An antibody Fv against a winged helix-turn-helix regulator

The target was a winged helix-turn-helix transcriptional regulator from Enterococcus diestrammenae, or possibly one domain of it.

Target sequence: MEVLQTQDFTLCPKFEKAFTILGKKWNGLILDVLVEDGPQRFVDLAKKIPDVSDRVLVERLKELAAEGILVKHQNLYSLTDKGIDLENSLISVKQWSEKWITEAECS

The site combined helical residues (Val35 to Asp37, Asp81, Ile84, Asn88), strand residues (Val71 to His73, Leu76, Ser78, Leu79) and loop residues (Gly38, Pro39, Arg41, Gln74, Thr80). It thus mixed nonpolar patches with acidic side chains and exposed backbone.

Starting antibody: VH: EVQLQESGPGLVQPSQSLSITCTVSGFPLRYYFIHWVRQSPGKGLEWLGVIYNGGMPEYNAAFISRLSISKDNSKSQVFFKMNSLQTNDTAIYFCVRNNRDTFSFGYWGQGTLVTVSA VL: DVLMTQTPLSLPVSLGDQASISCRSSQTLLDDNGIDSLEWYLQKPGQSPKLLIYKAYLLHSGVPDRFSGSGSGTDFTLKISRVEAADLGVYYCFQNQYPPDTFGGGTKLEIK

Folding the sequences together gives this model.
Amino acid sequence: MEVLQTQDFTLCPKFEKAFTILGKKWNGLILDVLVEDGPQRFVDLAKKIPDVSDRVLVERLKELAAEGILVKHQNLYSLTDKGIDLENSLISVKQWSEKWITEAECS
Amino acid sequence: EVQLQESGPGLVQPSQSLSITCTVSGFPLRYYFIHWVRQSPGKGLEWLGVIYNGGMPEYNAAFISRLSISKDNSKSQVFFKMNSLQTNDTAIYFCVRNNRDTFSFGYWGQGTLVTVSA
Amino acid sequence: DVLMTQTPLSLPVSLGDQASISCRSSQTLLDDNGIDSLEWYLQKPGQSPKLLIYKAYLLHSGVPDRFSGSGSGTDFTLKISRVEAADLGVYYCFQNQYPPDTFGGGTKLEIK
């Protein structure tokens, strides 16, 4: 682990890239559905993600595929090893949300 | 080191059911698919079905009426059950993990021989 | 189901020979992206099949470059430039474009 000093502090470009991916609306939900429910056809994925248009969902899936996070095979979308590692990193965020976000706040 | 190991009965009488357990290690079963493939003298290599990471199976239509695949992620085990065995079901049965990026069958168990004989 | 037909059934060789194995599918194996979902496996006696080639021509990690795959659509070829003793066994082609996934009948590479 690199020790950071008070001289200069900059956000790591790799970490910034990761938040650019995770910060887009629906990307977290796409990953979650693919981990929990397994491979999904486009139409089934669209039904499981509220309020996403087909056009936006296509764009998100293309971007995630270009990043190597998911793959399409036999008309099914599924996570790659890279995507699985990314989703595994979100477990702490899920645990945080279960602890601090109430059911009433999920609207 | 990814490992898969099949454990089956060896000998089965006609009309009985076959149960095989695939025990995996070196990867979290929760995130991966496990396929079943058998190899017989009469039909060679045959794909039988898959259980997806979410627990939903998909079966080869030729076997769907008598095949059941399930799993227990916490035990790292996949369960294969086939009913109404006949002598032409004599085969080596493999469990297989595919490569997620290519769907290739990169990781095979050693296989378990099942002989169906009166 | 997609029928996978391999020729020859048996291929006797001397060590150091070139070898060529053919596989024909009853349907095109091109996916939506124009990539052939065709693979080659080698099974040695008493062992499980091992992946050699995927996407018709890409070598799996650790596979020597004396192996090559070619072809597209319905006709595919596996070539071995100089056969070694470790290459002997049964070769299978395999498709995963259309469920159910199907294997060819096998080609046995053996010494003359």

Residues are numbered sequentially along each chain, not by an antibody convention. Each step mutated the incumbent, the best design up to that point, and was compared with it. All structures and binding effects described here were computed, and none was measured.

Step 1. Serine in place of heavy-chain Asn53 gave a large predicted loss. The asparagine, in CDR-H2, had hydrogen-bonded to the backbone of target Leu34 and Val35. Serine is shorter and may have been unable to bridge that gap, but the mutant could not be placed reliably on the target, so its contacts were unknown.

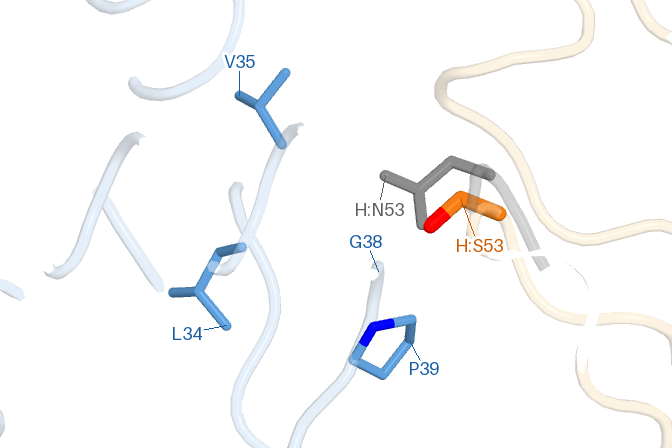
Serine in place of heavy-chain Asn53 near target Leu34, Val35, Gly38 and Pro39, with the old side chain gray, the new one orange and the target blue. Only one of the repeated predictions is pictured each time, with dashes for its possible hydrogen bonds; the discussion ignores those that don't recur across predictions.

Step 2. With aspartate in place of light-chain Asn96, computed binding went down sharply. This CDR-L3 residue had used its backbone to hydrogen-bond with target His73 and Gln74, and no trustworthy complex emerged for the mutant. Aspartate keeps the same backbone groups, so the new charge may have acted indirectly, perhaps by unsettling the loop.

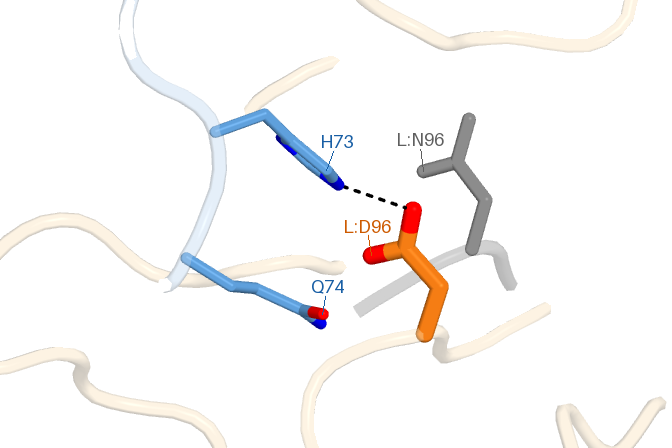
Aspartate in place of light-chain Asn96, beside target His73 and Gln74.

Step 3. Tyrosine in place of heavy-chain Arg100 was expected to make a much weaker binder. From CDR-H3, the arginine had lain against target Leu79, Thr80 and Ile84 and hydrogen-bonded to the Leu79 backbone. The mutant's position was uncertain, but a rigid, neutral ring plausibly could not imitate a flexible chain with a positive tip.

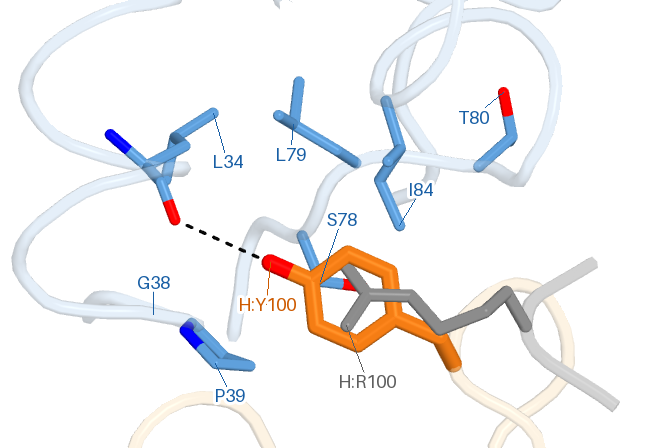
Tyrosine in place of heavy-chain Arg100, with target residues including Leu79, Thr80 and Ile84.

Step 4. Tryptophan in place of light-chain Ser37, together with threonine in place of light-chain Gln97, produced a predicted gain and became the incumbent. The serine in CDR-L1 had only grazed target His73, whereas the broad indole ring packed against it. Position 97 stayed at the fringe of target Gln74. Light-chain Asn96 also came to rest on His73, and light-chain Asp101 gained a hydrogen bond to Gln74. Better coverage of these two target residues was a likely cause, although neither mutation was tested alone.

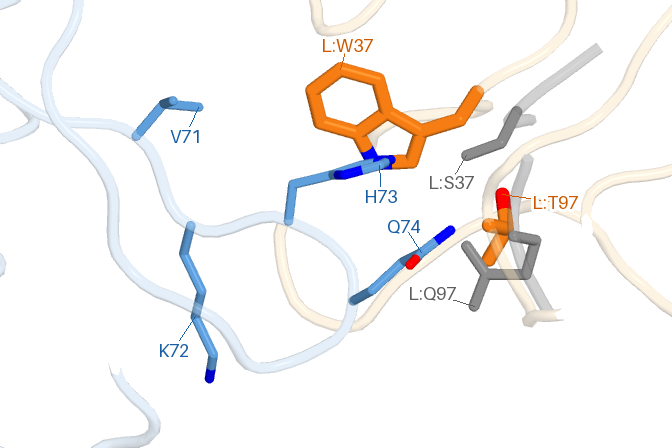
Tryptophan in place of light-chain Ser37 and threonine in place of light-chain Gln97, near target Val71 to Gln74.

Step 5. When leucine was put in place of light-chain Trp37 and glycine in place of light-chain Thr97, predicted affinity decreased steeply. Leucine scarcely reached target His73, and light-chain Asn96 lost its packing there too. Glycine remained marginal to target Gln74 but may have loosened CDR-L3. Either mutation could have contributed.

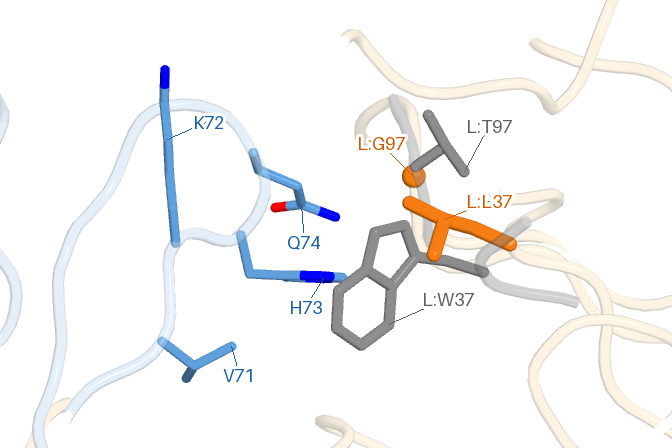
Leucine in place of light-chain Trp37 and glycine in place of light-chain Thr97, near target Val71 to Gln74.

Step 6. Aspartate in place of heavy-chain Glu58 left computed binding about level, and the incumbent stood. Neither acid made a lasting contact with the target, so shortening this CDR-H2 side chain apparently cost nothing.

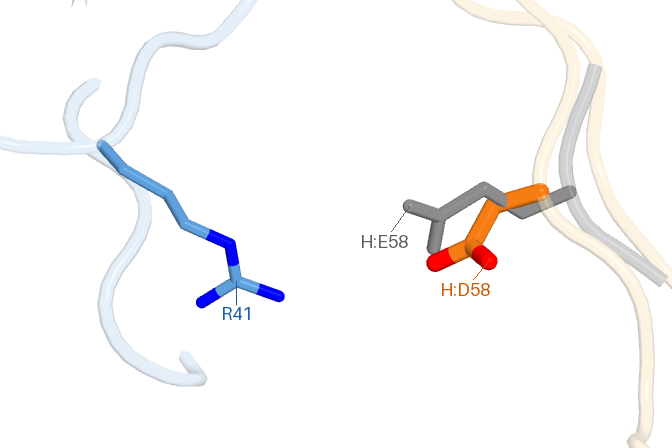
Aspartate in place of heavy-chain Glu58, shown with target Arg41.

Step 7. Serine in place of heavy-chain Asn53, now alongside the light-chain mutations of step 4, increased predicted affinity and was carried forward. The hydrogen bonds to the backbone of target Leu34 and Val35 disappeared, and serine merely brushed Gly38 and Pro39. However, heavy-chain Tyr52 gained packing on target Leu76 and heavy-chain Glu58 formed a salt bridge with target Arg41, while heavy-chain Tyr31 lost its packing on target Asn88. The smaller residue may have let CDR-H2 settle differently. The contrast with step 1 suggested that the asparagine's bonds became dispensable once the light chain had a firmer hold.

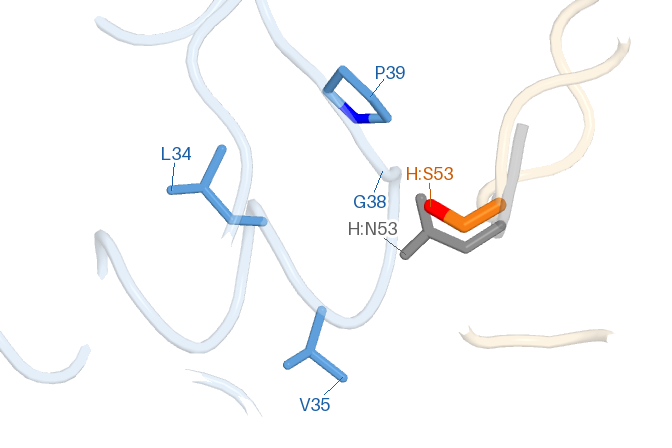
Serine in place of heavy-chain Asn53, near target Leu34, Val35, Gly38 and Pro39.

Step 8. Asparagine in place of heavy-chain Asp101 was expected to give a stronger binder, and this design became the incumbent. The aspartate, in CDR-H3, had touched target Thr80 and Asp81 and hydrogen-bonded to the Asp81 backbone, which held two negative charges close together. Asparagine gave up the Thr80 contact but kept the backbone bond and added one to the Asp81 side chain. Heavy-chain Arg100 also recovered packing on target Leu79 and Thr80. A neutral amide of similar size had probably turned repulsion into attraction.

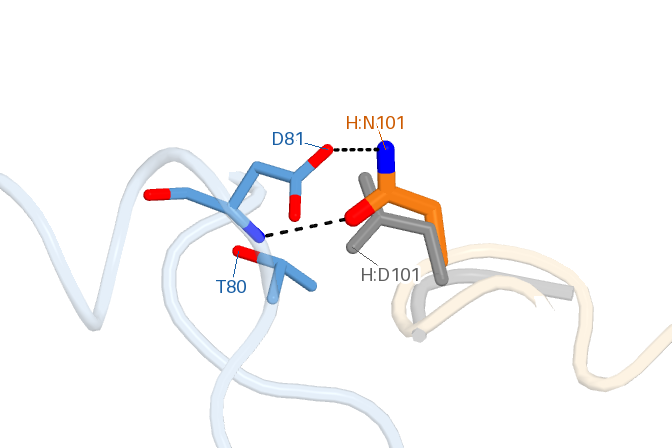
Asparagine in place of heavy-chain Asp101, beside target Thr80 and Asp81.

Step 9. Isoleucine in place of light-chain Tyr98 brought no appreciable change in predicted affinity and was not kept. Both residues only skimmed target Gln74, so the aromatic ring seemed to have had little to contribute.

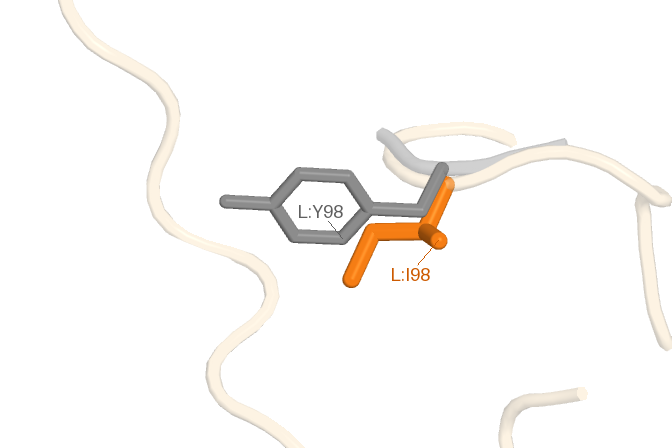
Isoleucine in place of light-chain Tyr98, with no target residue near enough to be drawn.

Step 10. Glycine in place of heavy-chain Ser53, combined with serine in place of heavy-chain Phe103, caused a large predicted loss. The phenylalanine, in CDR-H3, had covered target Val71 and His73, but serine reached only His73. Glycine gave up the faint contact with target Gly38 and Pro39, and heavy-chain Arg100 slipped off target Leu79. Uncovering the nonpolar Val71 was a plausible cause, though extra flexibility in CDR-H2 could not be excluded.

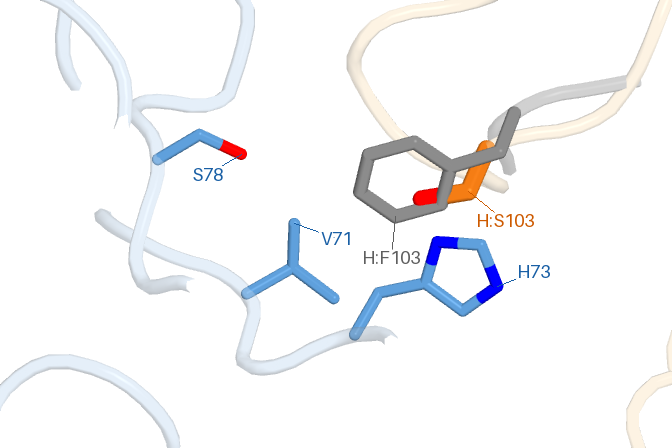
Serine in place of heavy-chain Phe103, with target Val71, His73 and Ser78.

Step 11. Tyrosine in place of heavy-chain Gly54 sent computed binding far down. The glycine had sat lightly against target Glu36, Asp37 and Gly38. Tyrosine packed on target Val35 and Glu36 and hydrogen-bonded to the Val35 backbone, but heavy-chain Tyr31 lost its own contact with Val35. The new ring may have crowded its neighbor or strained a turn suited to glycine, outweighing the added contacts.

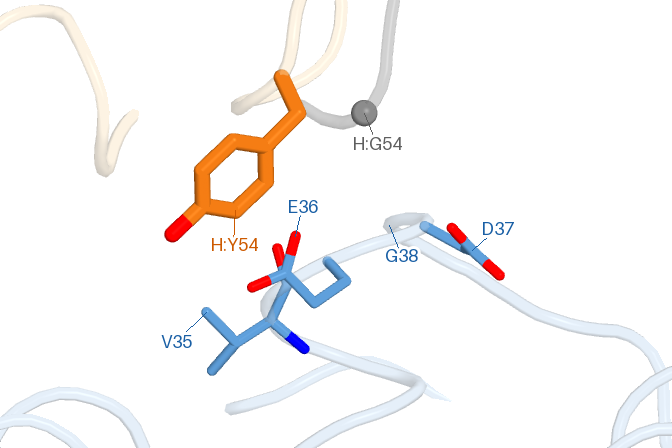
Tyrosine in place of heavy-chain Gly54, near target Val35 to Gly38.

Step 12. Threonine in place of heavy-chain Tyr52 decreased predicted affinity. The tyrosine had spanned target Pro39 and Leu76, while the shorter threonine met Pro39 alone. Heavy-chain Tyr31 also lost its packing on target Val35 and its hydrogen bond to Asn88. A large ring thus appeared useful both for reach and for steadying the adjacent loop.

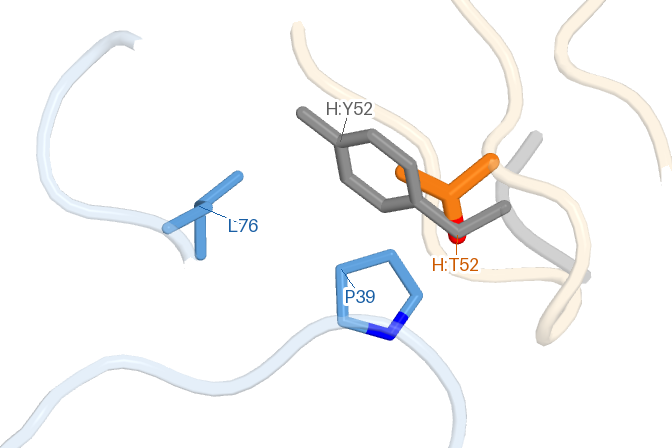
Threonine in place of heavy-chain Tyr52, with target Pro39 and Leu76.

Step 13. With asparagine in place of heavy-chain Tyr31 and glutamine in place of heavy-chain Tyr32, predicted affinity was essentially unchanged, and the incumbent remained. In CDR-H1, position 31 kept its packing on target Ile84 but lost Val35 and Asn88, and position 32 had no persistent contact before or after. Heavy-chain Arg30 lost its salt bridge to target Glu36. Heavy-chain Arg100 traded its packing on target Leu79 and its salt bridge to Asp81 for a hydrogen bond to the Leu79 backbone. The contacts did not explain why so much could be lost at so little cost.

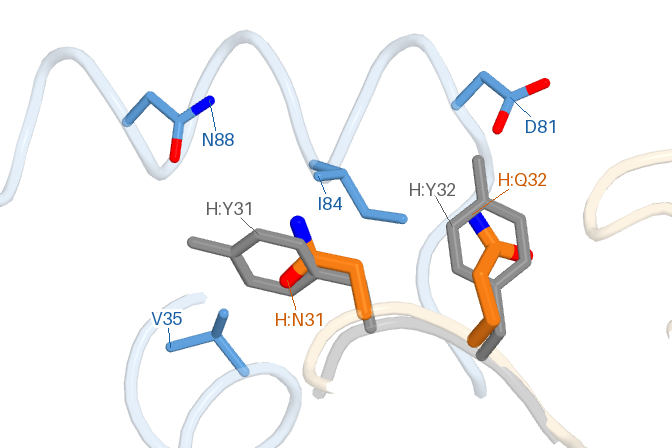
Asparagine and glutamine in place of heavy-chain Tyr31 and Tyr32, near target Val35, Asp81, Ile84 and Asn88.

Step 14. Leucine in place of heavy-chain Phe33 was expected to yield a far weaker binder. Both side chains packed on target Pro39, so the contacts alone did not account for this. Proline stacks well against flat aromatic faces, and the phenylalanine may have offered a fit that branched leucine could not.

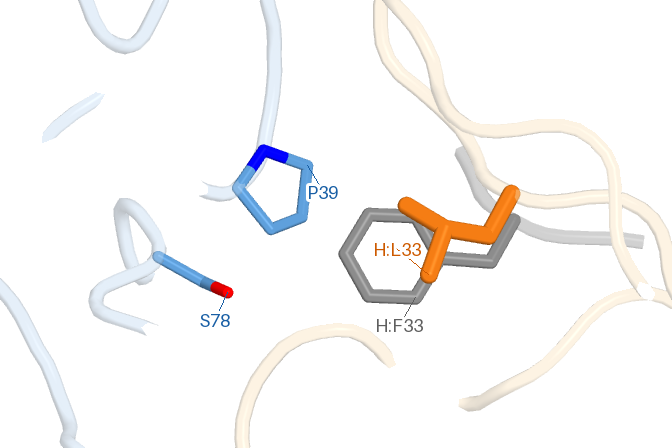
Leucine in place of heavy-chain Phe33, with target Pro39 and Ser78.

Step 15. Aspartate in place of both light-chain Asn33 and light-chain Thr97 gave neither a predicted gain nor a loss, and the pair was set aside. Position 33, in CDR-L1, lost a glancing contact with target Lys72, and position 97 still lay at the edge of target Gln74. Both were probably exposed enough for the new charges to stay hydrated.

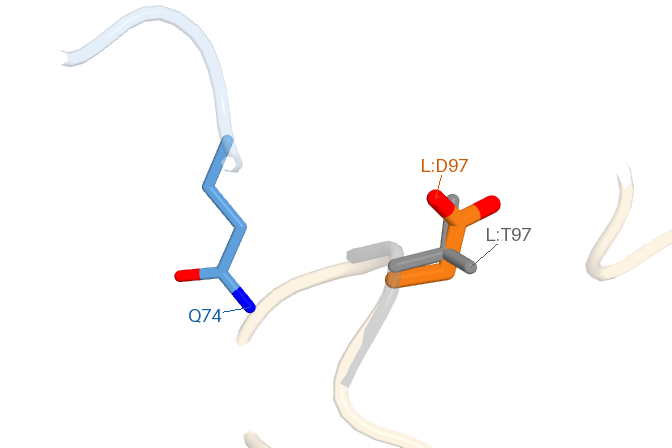
Aspartate in place of light-chain Thr97, near target Gln74.

Step 16. Serine in place of heavy-chain Tyr31, with valine in place of heavy-chain Arg100, lowered computed binding greatly. Serine kept only the contact with target Ile84. Valine packed on target Thr80, Asp81 and Ile84, but it missed Leu79 and could form no salt bridge to Asp81. Heavy-chain Asn101 lost its bond to the Asp81 side chain, and heavy-chain Arg30 its salt bridge to target Glu36. Steps 3 and 13 cast suspicion on removal of the arginine, which seemed to supply polar bonding as well as packing, but the two mutations were not separated.

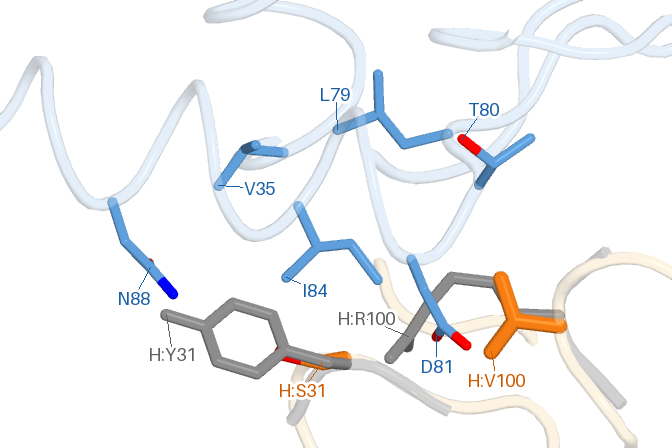
Valine in place of heavy-chain Arg100 and serine in place of heavy-chain Tyr31, with target Val35, Leu79 to Asp81, Ile84 and Asn88.

Step 17. Leucine in place of heavy-chain Phe103 held predicted affinity roughly steady and was not adopted. Leucine covered target Val71 and His73 as phenylalanine had, although heavy-chain Arg100 lost its packing on target Leu79. This patch apparently accepted nonpolar bulk without an aromatic ring.

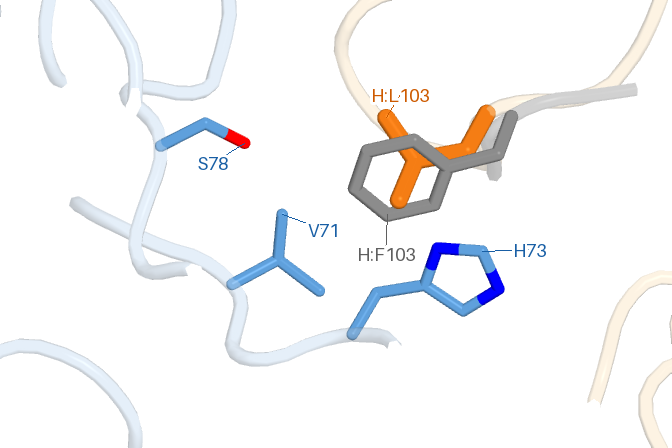
Leucine in place of heavy-chain Phe103, with target Val71, His73 and Ser78.

Step 18. Isoleucine in place of heavy-chain Phe103 led to a large predicted loss. No dependable binding geometry was found, so the fate of the packing on target Val71 and His73 was unknown. Isoleucine branches closer to the backbone than leucine or phenylalanine, which may have distorted CDR-H3 or left it short of the patch.

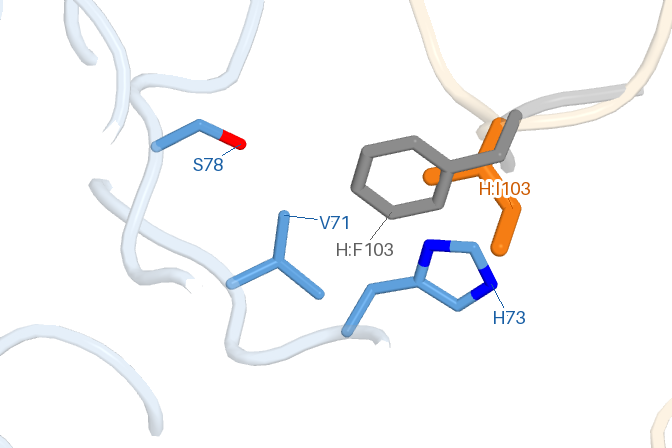
Isoleucine in place of heavy-chain Phe103, overlaid on the earlier design's pose near target Val71, His73 and Ser78.

The best design overall was that of step 8, with Trp37 and Thr97 in the light chain and Ser53 and Asn101 in the heavy chain. It was expected to be a much stronger binder than the starting antibody, and its interface was modelled with confidence.

Final antibody: VH: EVQLQESGPGLVQPSQSLSITCTVSGFPLRYYFIHWVRQSPGKGLEWLGVIYSGGMPEYNAAFISRLSISKDNSKSQVFFKMNSLQTNDTAIYFCVRNNRNTFSFGYWGQGTLVTVSA VL: DVLMTQTPLSLPVSLGDQASISCRSSQTLLDDNGIDWLEWYLQKPGQSPKLLIYKAYLLHSGVPDRFSGSGSGTDFTLKISRVEAADLGVYYCFQNTYPPDTFGGGTKLEIK

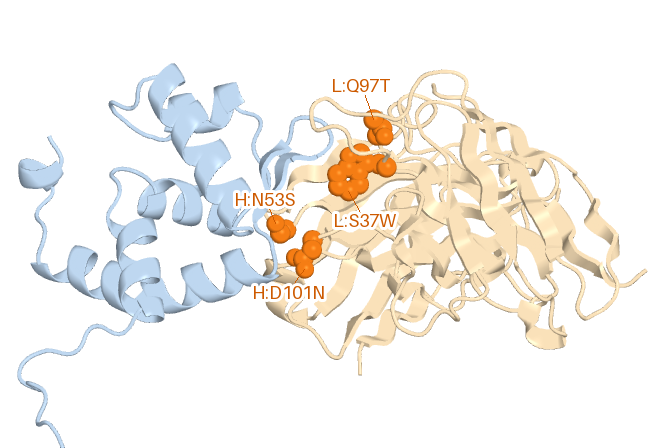
The final complex, with the target pale blue, the binder pale orange and the side chains that differ from the start as orange spheres.

The predictions favored a binder that held three parts of this target. At target Asp81 and the neighboring Leu79, Thr80 and Ile84, they favored a long, positive arginine at heavy-chain 100 and a neutral hydrogen-bond donor at heavy-chain 101. At target Val71, His73 and Gln74, they favored phenylalanine or leucine at heavy-chain 103, asparagine at light-chain 96 and, on the evidence of paired mutations, tryptophan at light-chain 37. At target Pro39 and Leu76, they favored aromatic rings at heavy-chain 33 and 52, next to a small Gly54. Serine was preferred at heavy-chain 53 only after the light chain had changed.

The predictions argued against an acid facing target Asp81 or at light-chain 96, a bulky ring at heavy-chain 54, and isoleucine or probably serine at heavy-chain 103. Heavy-chain 31, 32 and 58 and light-chain 33, 97 and 98 tolerated some substitutions, making them more plausible places to vary the sequence.